# A helical minibinder against a HicB-like antitoxin

The surface covered by the binder ran along a helix of the target, a bacterial HicB-like antitoxin domain-containing protein, and extended onto a neighbouring strand and a proline-containing loop. It combined nonpolar side chains with acidic ones near the end of the helix.

Target sequence: MNYLVIIEKVGKDYSAYLPDVPGCLAKGRTKEETLKNIKLSFNVHVQVLEEDGIQLPKPKTEAKYISV

Starting design, a 94-residue minibinder: MASSSEAAQRRRYREMALRVYKKLARRLQRILEEDDDDDDDGGGLSPETKEKAREFVKAFENVDTPEEIEEVMDKFGPKMIPAIYEYLFEKLRQ

Modelled complex:
């Protein structure tokens, strides 16, 4: 199962989130660290949702680039 | 209308995000209380990380909107959030 990650450079740092997993955010000093941190955030998020009996949303968001 | 469907999706995203962070803070609070009470420090969490984890809990107690979530996350920055999450992840696996 693959979730889309949106990564944004914010100053010297990076911020990331999963559009299909609300509240799943991470920050990092590099893209690689940020991706590692978003996976950690996802695991914590899943455990919290499972405690409440909330089903994890299925991945459905896609990203595309267009030429302009 | 299609607008109401998109608005419902964005509202659901925001509501779930807020709910998750409040639960995360509540779980972290319980872990910190047990860690302080037991004097059994099997996890080895540094005092600095524990203090920042307490700040994390406090910051989310009064959050009422999704915009406030981002403000809190920005306040804590890229170093502290991963440290808190590693602590949570390790404790939750036990």
């Amino acid at each position: 199962m693959n979730y889309l990650v949106i990564i944004e450079k914010v100053g010297k740092d990076y911020s990331a989130y999963l559009p299909d997993v609300p509240g799943c955010l991470a920050k990092g000093r590099t893209k690689e660290e940020t991706l590692k941190n978003i996976k950690l955030s996802f695991n914590v998020h899943v455990q919290v949702l499972e405690e409440d009996g909330i089903q994890l949303p299925k991945p459905k968001t896609e990203a595309k680039y267009i030429s302009v | 209308m299609a607008s109401s469907s998109e608005a419902a999706q964005r509202r659901r995203y925001r509501e779930m995000a807020l709910r998750v962070y409040k639960k995360l803070a509540r779980r972290l609070q319980r872990i910190l209380e047990e860690d302080d009470d037991d004097d059994d420090d099997g996890g080895g969490l540094s005092p600095e990380t524990k203090e920042k984890a307490r700040e994390f809990v406090k910051a989310f107690e009064n959050v009422d909107t999704p915009e406030e979530i981002e403000e809190v996350m920005d306040k804590f920055g890229p170093k502290m959030i991963p440290a808190i999450y590693e602590y949570l992840f390790e404790k939750l696996r036990q």

All structures and binding outcomes here were predicted computationally, and none was measured in an assay. In each round, a script introduced one or more mutations into the best design so far. Mutations always refer to the binder.

## The target's loop and helix

In round 1, Ala17Gly was predicted to preserve the starting design's affinity and was not adopted. Alanine, in the binder's first helix, only grazed target Pro22 and Gly23, as did glycine, suggesting that the methyl group contributed little.

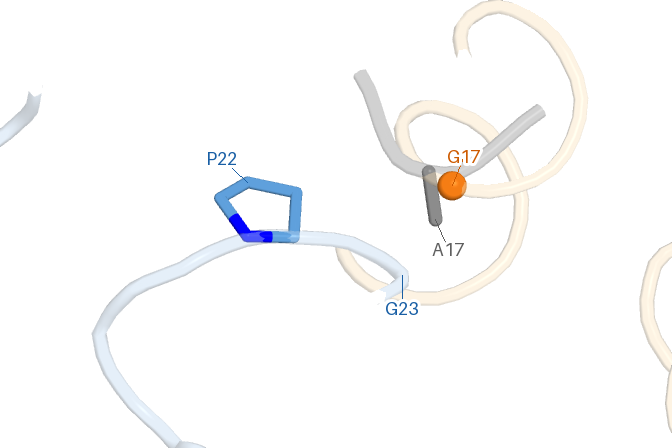
Ala17Gly beside target Pro22 and Gly23, with the old side chain gray, the new one orange and target residues blue. Only one of the repeated predictions is pictured each time, with dashes for its possible hydrogen bonds; the text follows the consensus of the predictions, so the two can differ.

In round 2, the Phe89His variant's predicted hold was neither firmer nor looser than that of the best design so far. Phenylalanine, in the fourth helix, lay against target Asn43 and Val44, whereas the more polar histidine found no lasting partner. That packing therefore seemed dispensable, although Phe89 stayed.

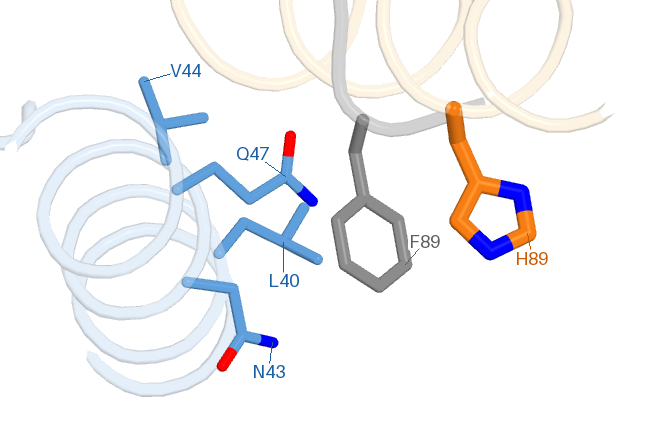
Phe89His with target Leu40, Asn43, Val44 and Gln47.

For round 3, modelling suggested that Lys23Leu, Arg27Phe and Leu92Phe together hindered recognition of the target, and they were discarded. Binder Lys23 and Arg27 had formed salt bridges with target Asp52 and Glu51, respectively, and Leu92 had rested on target Gln47. The variant could not be placed reliably on the target. Removing positive charges opposite an acidic patch was a plausible cause, but no mutation could be singled out.

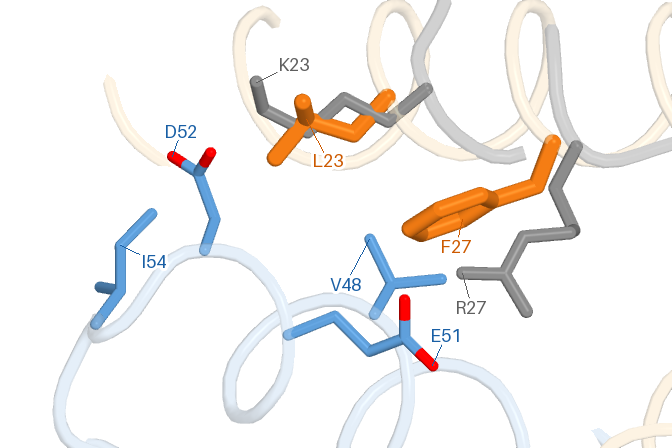
Lys23Leu and Arg27Phe with target Val48, Glu51, Asp52 and Ile54.

## The binder's fourth helix

In round 4, Pro82Ala was predicted to enhance affinity greatly, and the variant became the best design so far. Proline had packed against target Asn37, while alanine merely brushed target Asn37 and Leu40, so the contacts did not explain the gain. Proline lacks a backbone amide hydrogen and can distort a helix, and alanine may have let this one sit better.

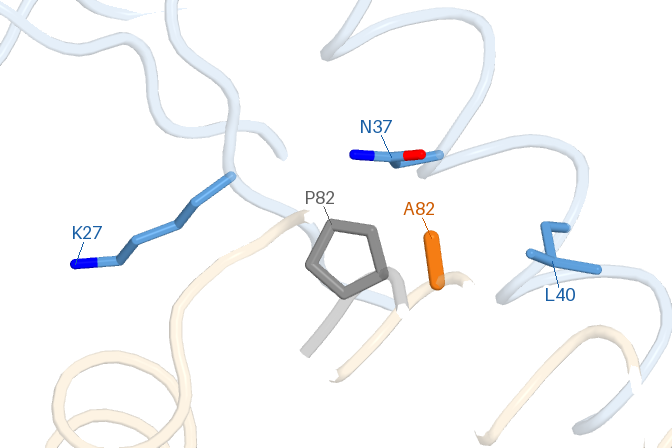
Pro82Ala with target Lys27, Asn37 and Leu40.

In round 5, the Leu92Tyr variant had a looser predicted hold than the best design so far and was set aside. Tyrosine kept leucine's contact with target Gln47, reached target Val48 and hydrogen-bonded to target Glu51. Binder Val20 also gained packing on Val48, but binder Arg27 stopped packing on Glu51. The ring may have been too bulky for this site despite its added contacts.

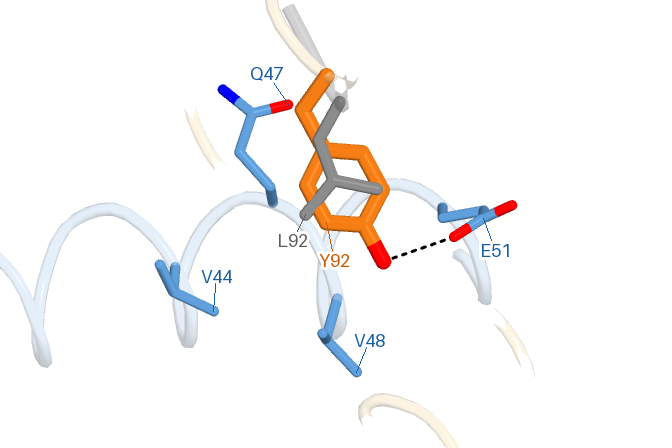
Leu92Tyr with target Val44, Gln47, Val48 and Glu51.

For round 6, the model indicated that Glu86Tyr hindered recognition, so glutamate remained. Glutamate had packed on target Leu40, which tyrosine hardly reached, and binder Arg27 again lost its packing on target Glu51. A rigid ring may have suited this position less well than a flexible, charged chain.

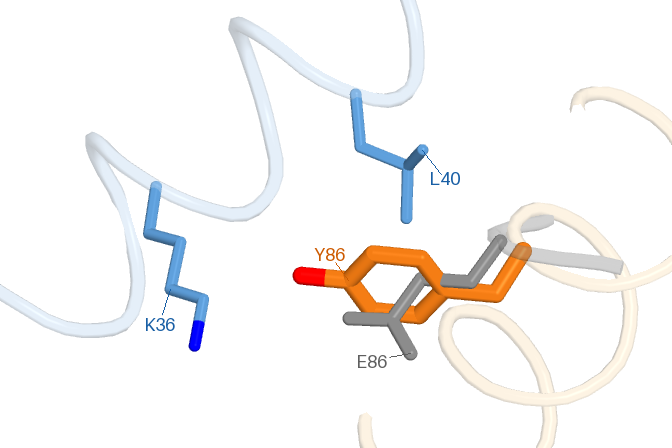
Glu86Tyr with target Lys36 and Leu40.

## The Pro22 loop and the margins of the site

In round 7, Tyr13Arg was predicted to enhance affinity and was carried forward. Tyrosine, in the first helix, had hydrogen-bonded to the backbone of target Leu18 and packed on target Pro19, Val21 and Pro22. Arginine bonded to the Pro19 backbone instead and still lay on Pro22, while binder Val20 gained contact with target Leu49. Arginine's long, flexible hydrogen-bond donor may have matched the loop better.

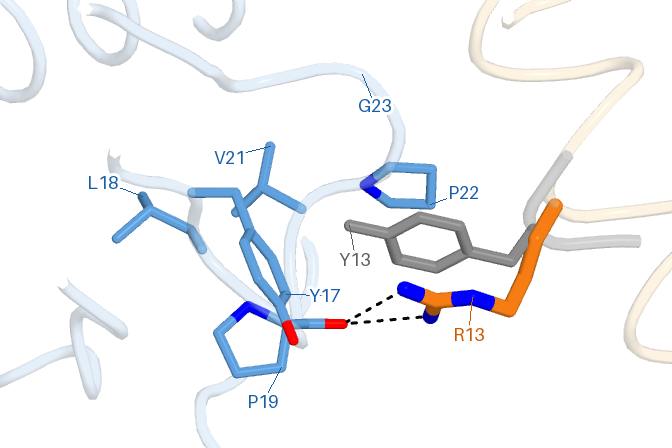
Tyr13Arg with target Tyr17, Leu18, Pro19, Val21, Pro22 and Gly23.

In round 8, the Glu86Met variant's modelled hold was much looser than that of the best design so far, and it was dropped. Both side chains packed on target Leu40, leaving the loss unexplained by contacts. Since tyrosine had also removed the negative charge, that charge may have mattered, perhaps through attraction to nearby target Lys36, although no salt bridge was seen.

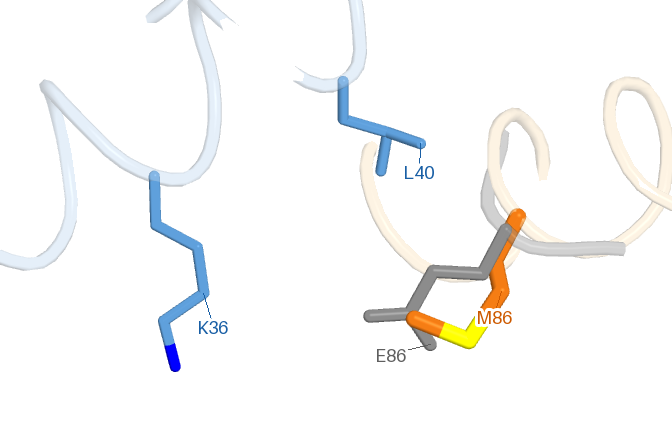
Glu86Met with target Lys36 and Leu40.

For round 9, modelling suggested that Arg26Asp did not appreciably affect recognition, and it was not retained. Neither residue engaged the target consistently from this first-helix position, which probably explained why a charge reversal was tolerated.

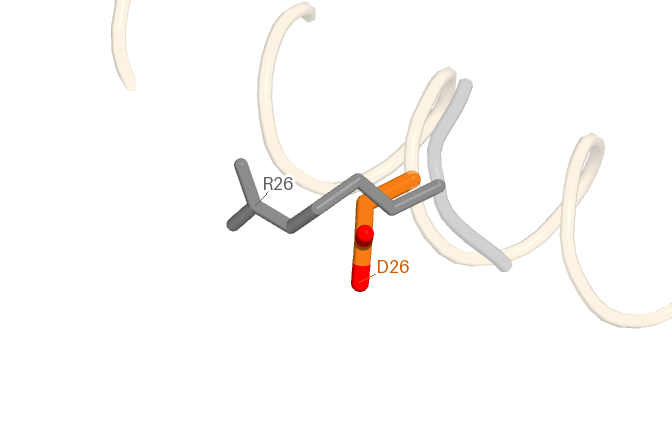
Arg26Asp, with no target residue close enough to be drawn.

In round 10, Ala17Leu was predicted to reduce affinity sharply and was rejected. Alanine by then packed on target Pro22, whereas leucine pressed on target Gly23. Binder Val20, Lys23 and Met73 lost their packing on target Leu49, Val48 and Leu25, respectively. Given that glycine had been tolerated, leucine probably overfilled a tight space and pushed the surfaces apart.

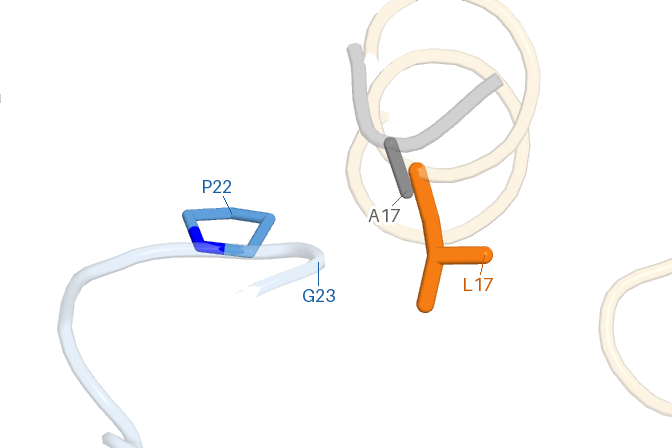
Ala17Leu with target Pro22 and Gly23.

In round 11, the Arg13Leu variant's predicted hold was far looser than that of the best design so far, so arginine stayed. Leucine still touched target Pro22, but the hydrogen bond to the target Pro19 backbone disappeared, as did the packing of binder Met16 on Pro22. Tyrosine and arginine could each reach the loop with a hydrogen-bond donor, and leucine's lack of one was a likely explanation.

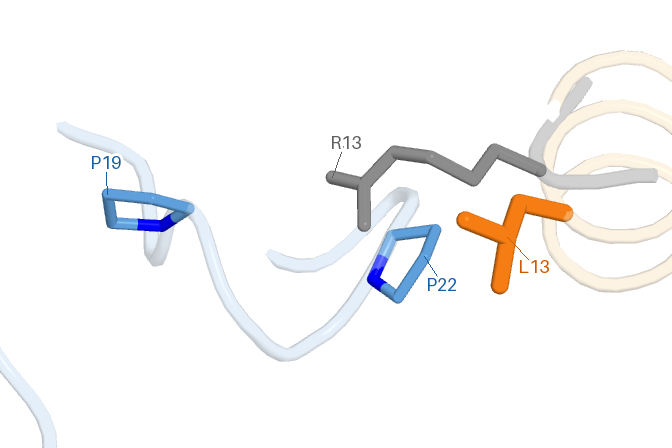
Arg13Leu with target Pro19 and Pro22.

## The target helix and its periphery

For round 12, the model indicated that Lys23Arg, Glu86Ile and Phe89Pro together severely hindered recognition, and none was kept. Binder Lys23 had packed on target Val48 and Asp52, forming a salt bridge with the latter. Binder Glu86 had contacted target Leu40, and Phe89 target Asn43 and Gln47. No dependable bound arrangement emerged for the variant. Arginine conserved the charge, making a helix-breaking proline and the loss of glutamate likelier causes, though these effects were not separated.

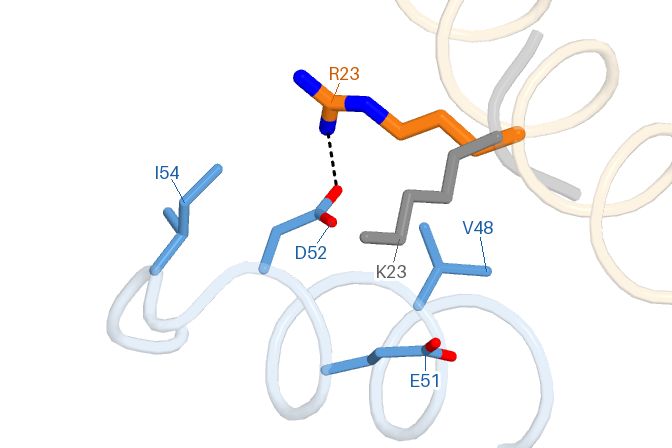
Lys23Arg with target Val48, Glu51, Asp52 and Ile54.

In round 13, Gln9Glu was predicted to leave affinity about where it stood and was not adopted. Neither side chain made a persistent target contact from this early part of the first helix, so the added charge apparently had little to act on.

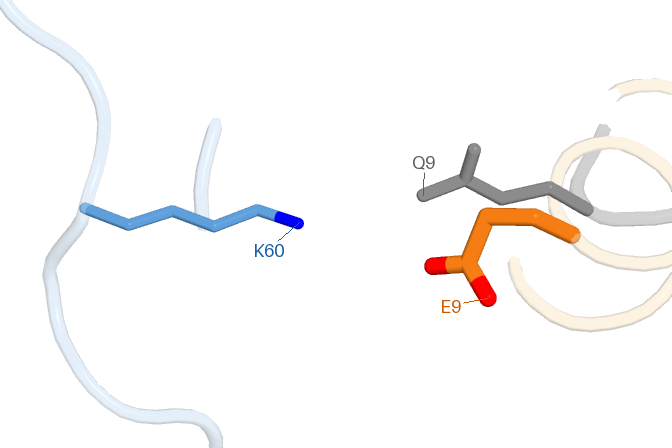
Gln9Glu with target Lys60.

In round 14, the variant combining Arg19Asn, Arg27Lys and Tyr85Phe had a firmer predicted hold than the best design so far and replaced it. Asparagine gave up the salt bridge to target Asp52 and the packing on target Ile54 that Arg19 had provided. Binder Lys27 kept arginine's salt bridge to target Glu51, added one to Asp52 and packed on target Val48 and Glu51. Phe85, like tyrosine, covered target Leu40, Ser41 and Val44, and binder Leu24 and Leu92 both gained contact with Val48. Closer packing around Val48 and better charge pairing may have helped, but credit could not be assigned to any one mutation.

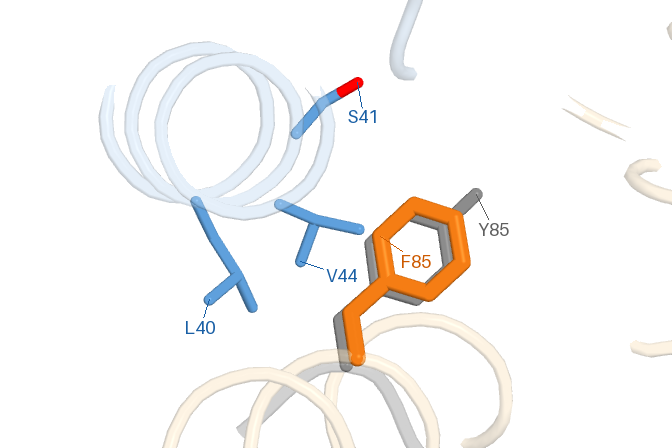
Tyr85Phe with target Leu40, Ser41 and Val44.

For round 15, modelling suggested that Leu92Phe, now on its own, hindered recognition, and leucine was retained. Both residues packed on target Gln47 and Val48, so the contacts offered no explanation. Together with the tyrosine result, this pointed to a site better shaped for leucine than for an aromatic ring.

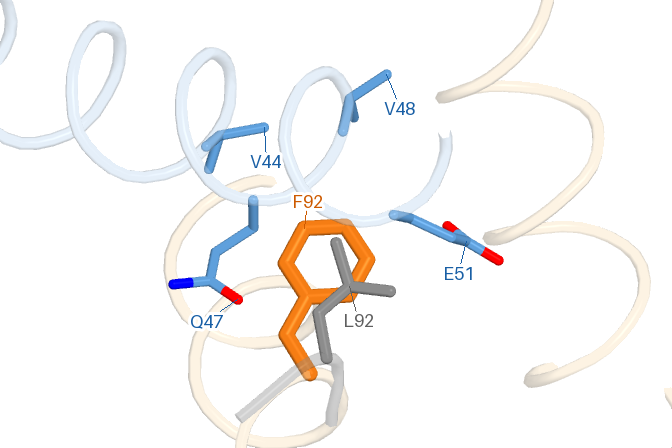
Leu92Phe with target Val44, Gln47, Val48 and Glu51.

## The target strand and the binder's outlying positions

In round 16, Arg11Glu, Pro66Tyr and Ile81Leu together were predicted to reduce affinity markedly and were discarded. None of the original residues had engaged the target steadily, and of the replacements only Tyr66, in the third helix, skimmed target Gly23 and Leu25. Binder Glu70 lost its packing and salt bridge with target Lys27, and binder Met73 came away from Leu25. The third helix may have shifted off the strand, although the mutation responsible was unknown.

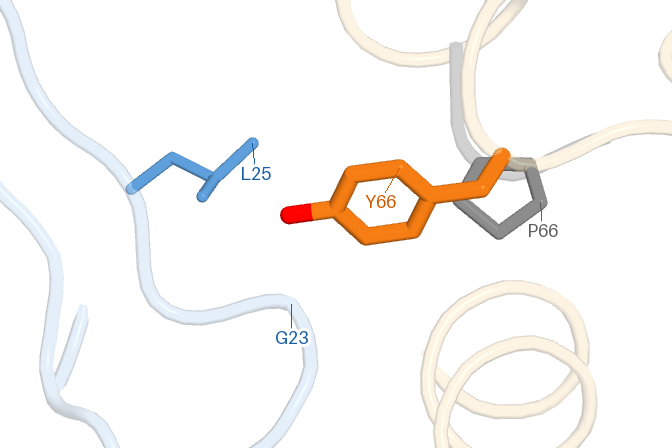
Pro66Tyr with target Gly23 and Leu25.

In round 17, the Arg14Glu variant's predicted hold was about as firm as that of the best design so far, which stayed in place. Although adjacent to binder Arg13, neither side chain maintained contact with the target, and this probably made the charge unimportant.

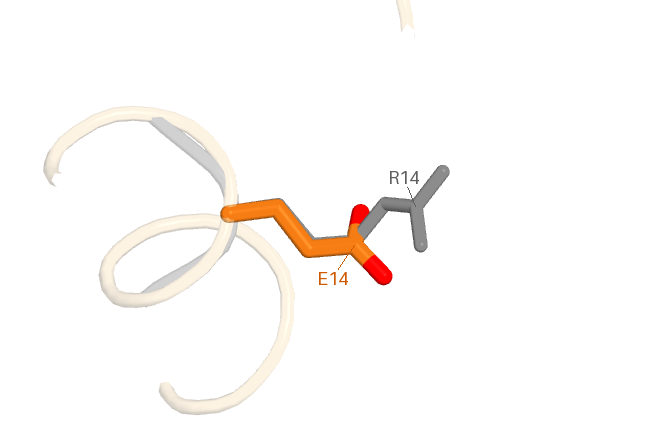
Arg14Glu, with no target residue close enough to be drawn.

## The interface as a whole

The best design overall came from round 14 and carried Tyr13Arg, Arg19Asn, Arg27Lys, Pro82Ala and Tyr85Phe. It was predicted to bind far better than the starting design, with a confidently modelled interface.

Final design: MASSSEAAQRRRRREMALNVYKKLARKLQRILEEDDDDDDDGGGLSPETKEKAREFVKAFENVDTPEEIEEVMDKFGPKMIAAIFEYLFEKLRQ

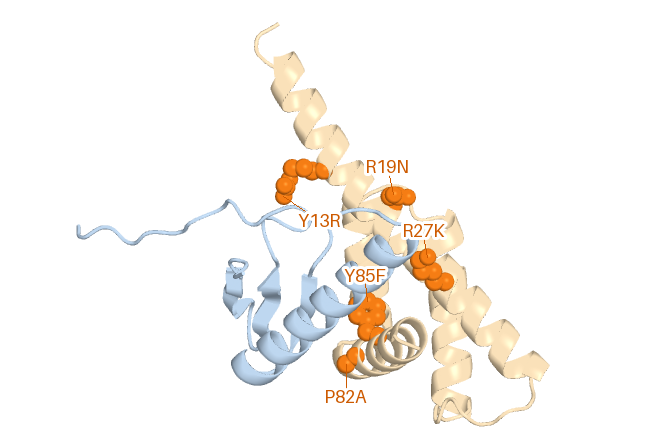
The final complex, with the target pale blue, the binder pale orange and side chains that differ from the start as orange spheres.

At the target's Pro22 loop, the predictions favored a long hydrogen-bond donor at binder position 13, arginine above tyrosine, and a small residue at 17. Binder Met16 and Tyr21 also gripped this loop. Along the target helix, binder Val20, Leu24, Phe85 and Leu92 supplied nonpolar packing, while Lys23, Lys27 and Arg30 paired with the acidic patch of target Glu51 and Asp52. On the strand, binder Met73 covered target Leu25, and Glu70 and Asp74 paired with target Lys27. Several of these residues were never varied individually, so their roles rested on modelled contacts.

In the fourth helix, the predictions favored alanine over proline at 82 and retention of glutamate at 86. They argued against leucine at 13 or 17, tyrosine or methionine at 86, and aromatic rings at 92. Combinations that stripped the positive charges from 23 and 27 or placed proline at 89 also fared poorly, whereas histidine at 89 and acidic residues at 9, 14 or 26 made little predicted difference.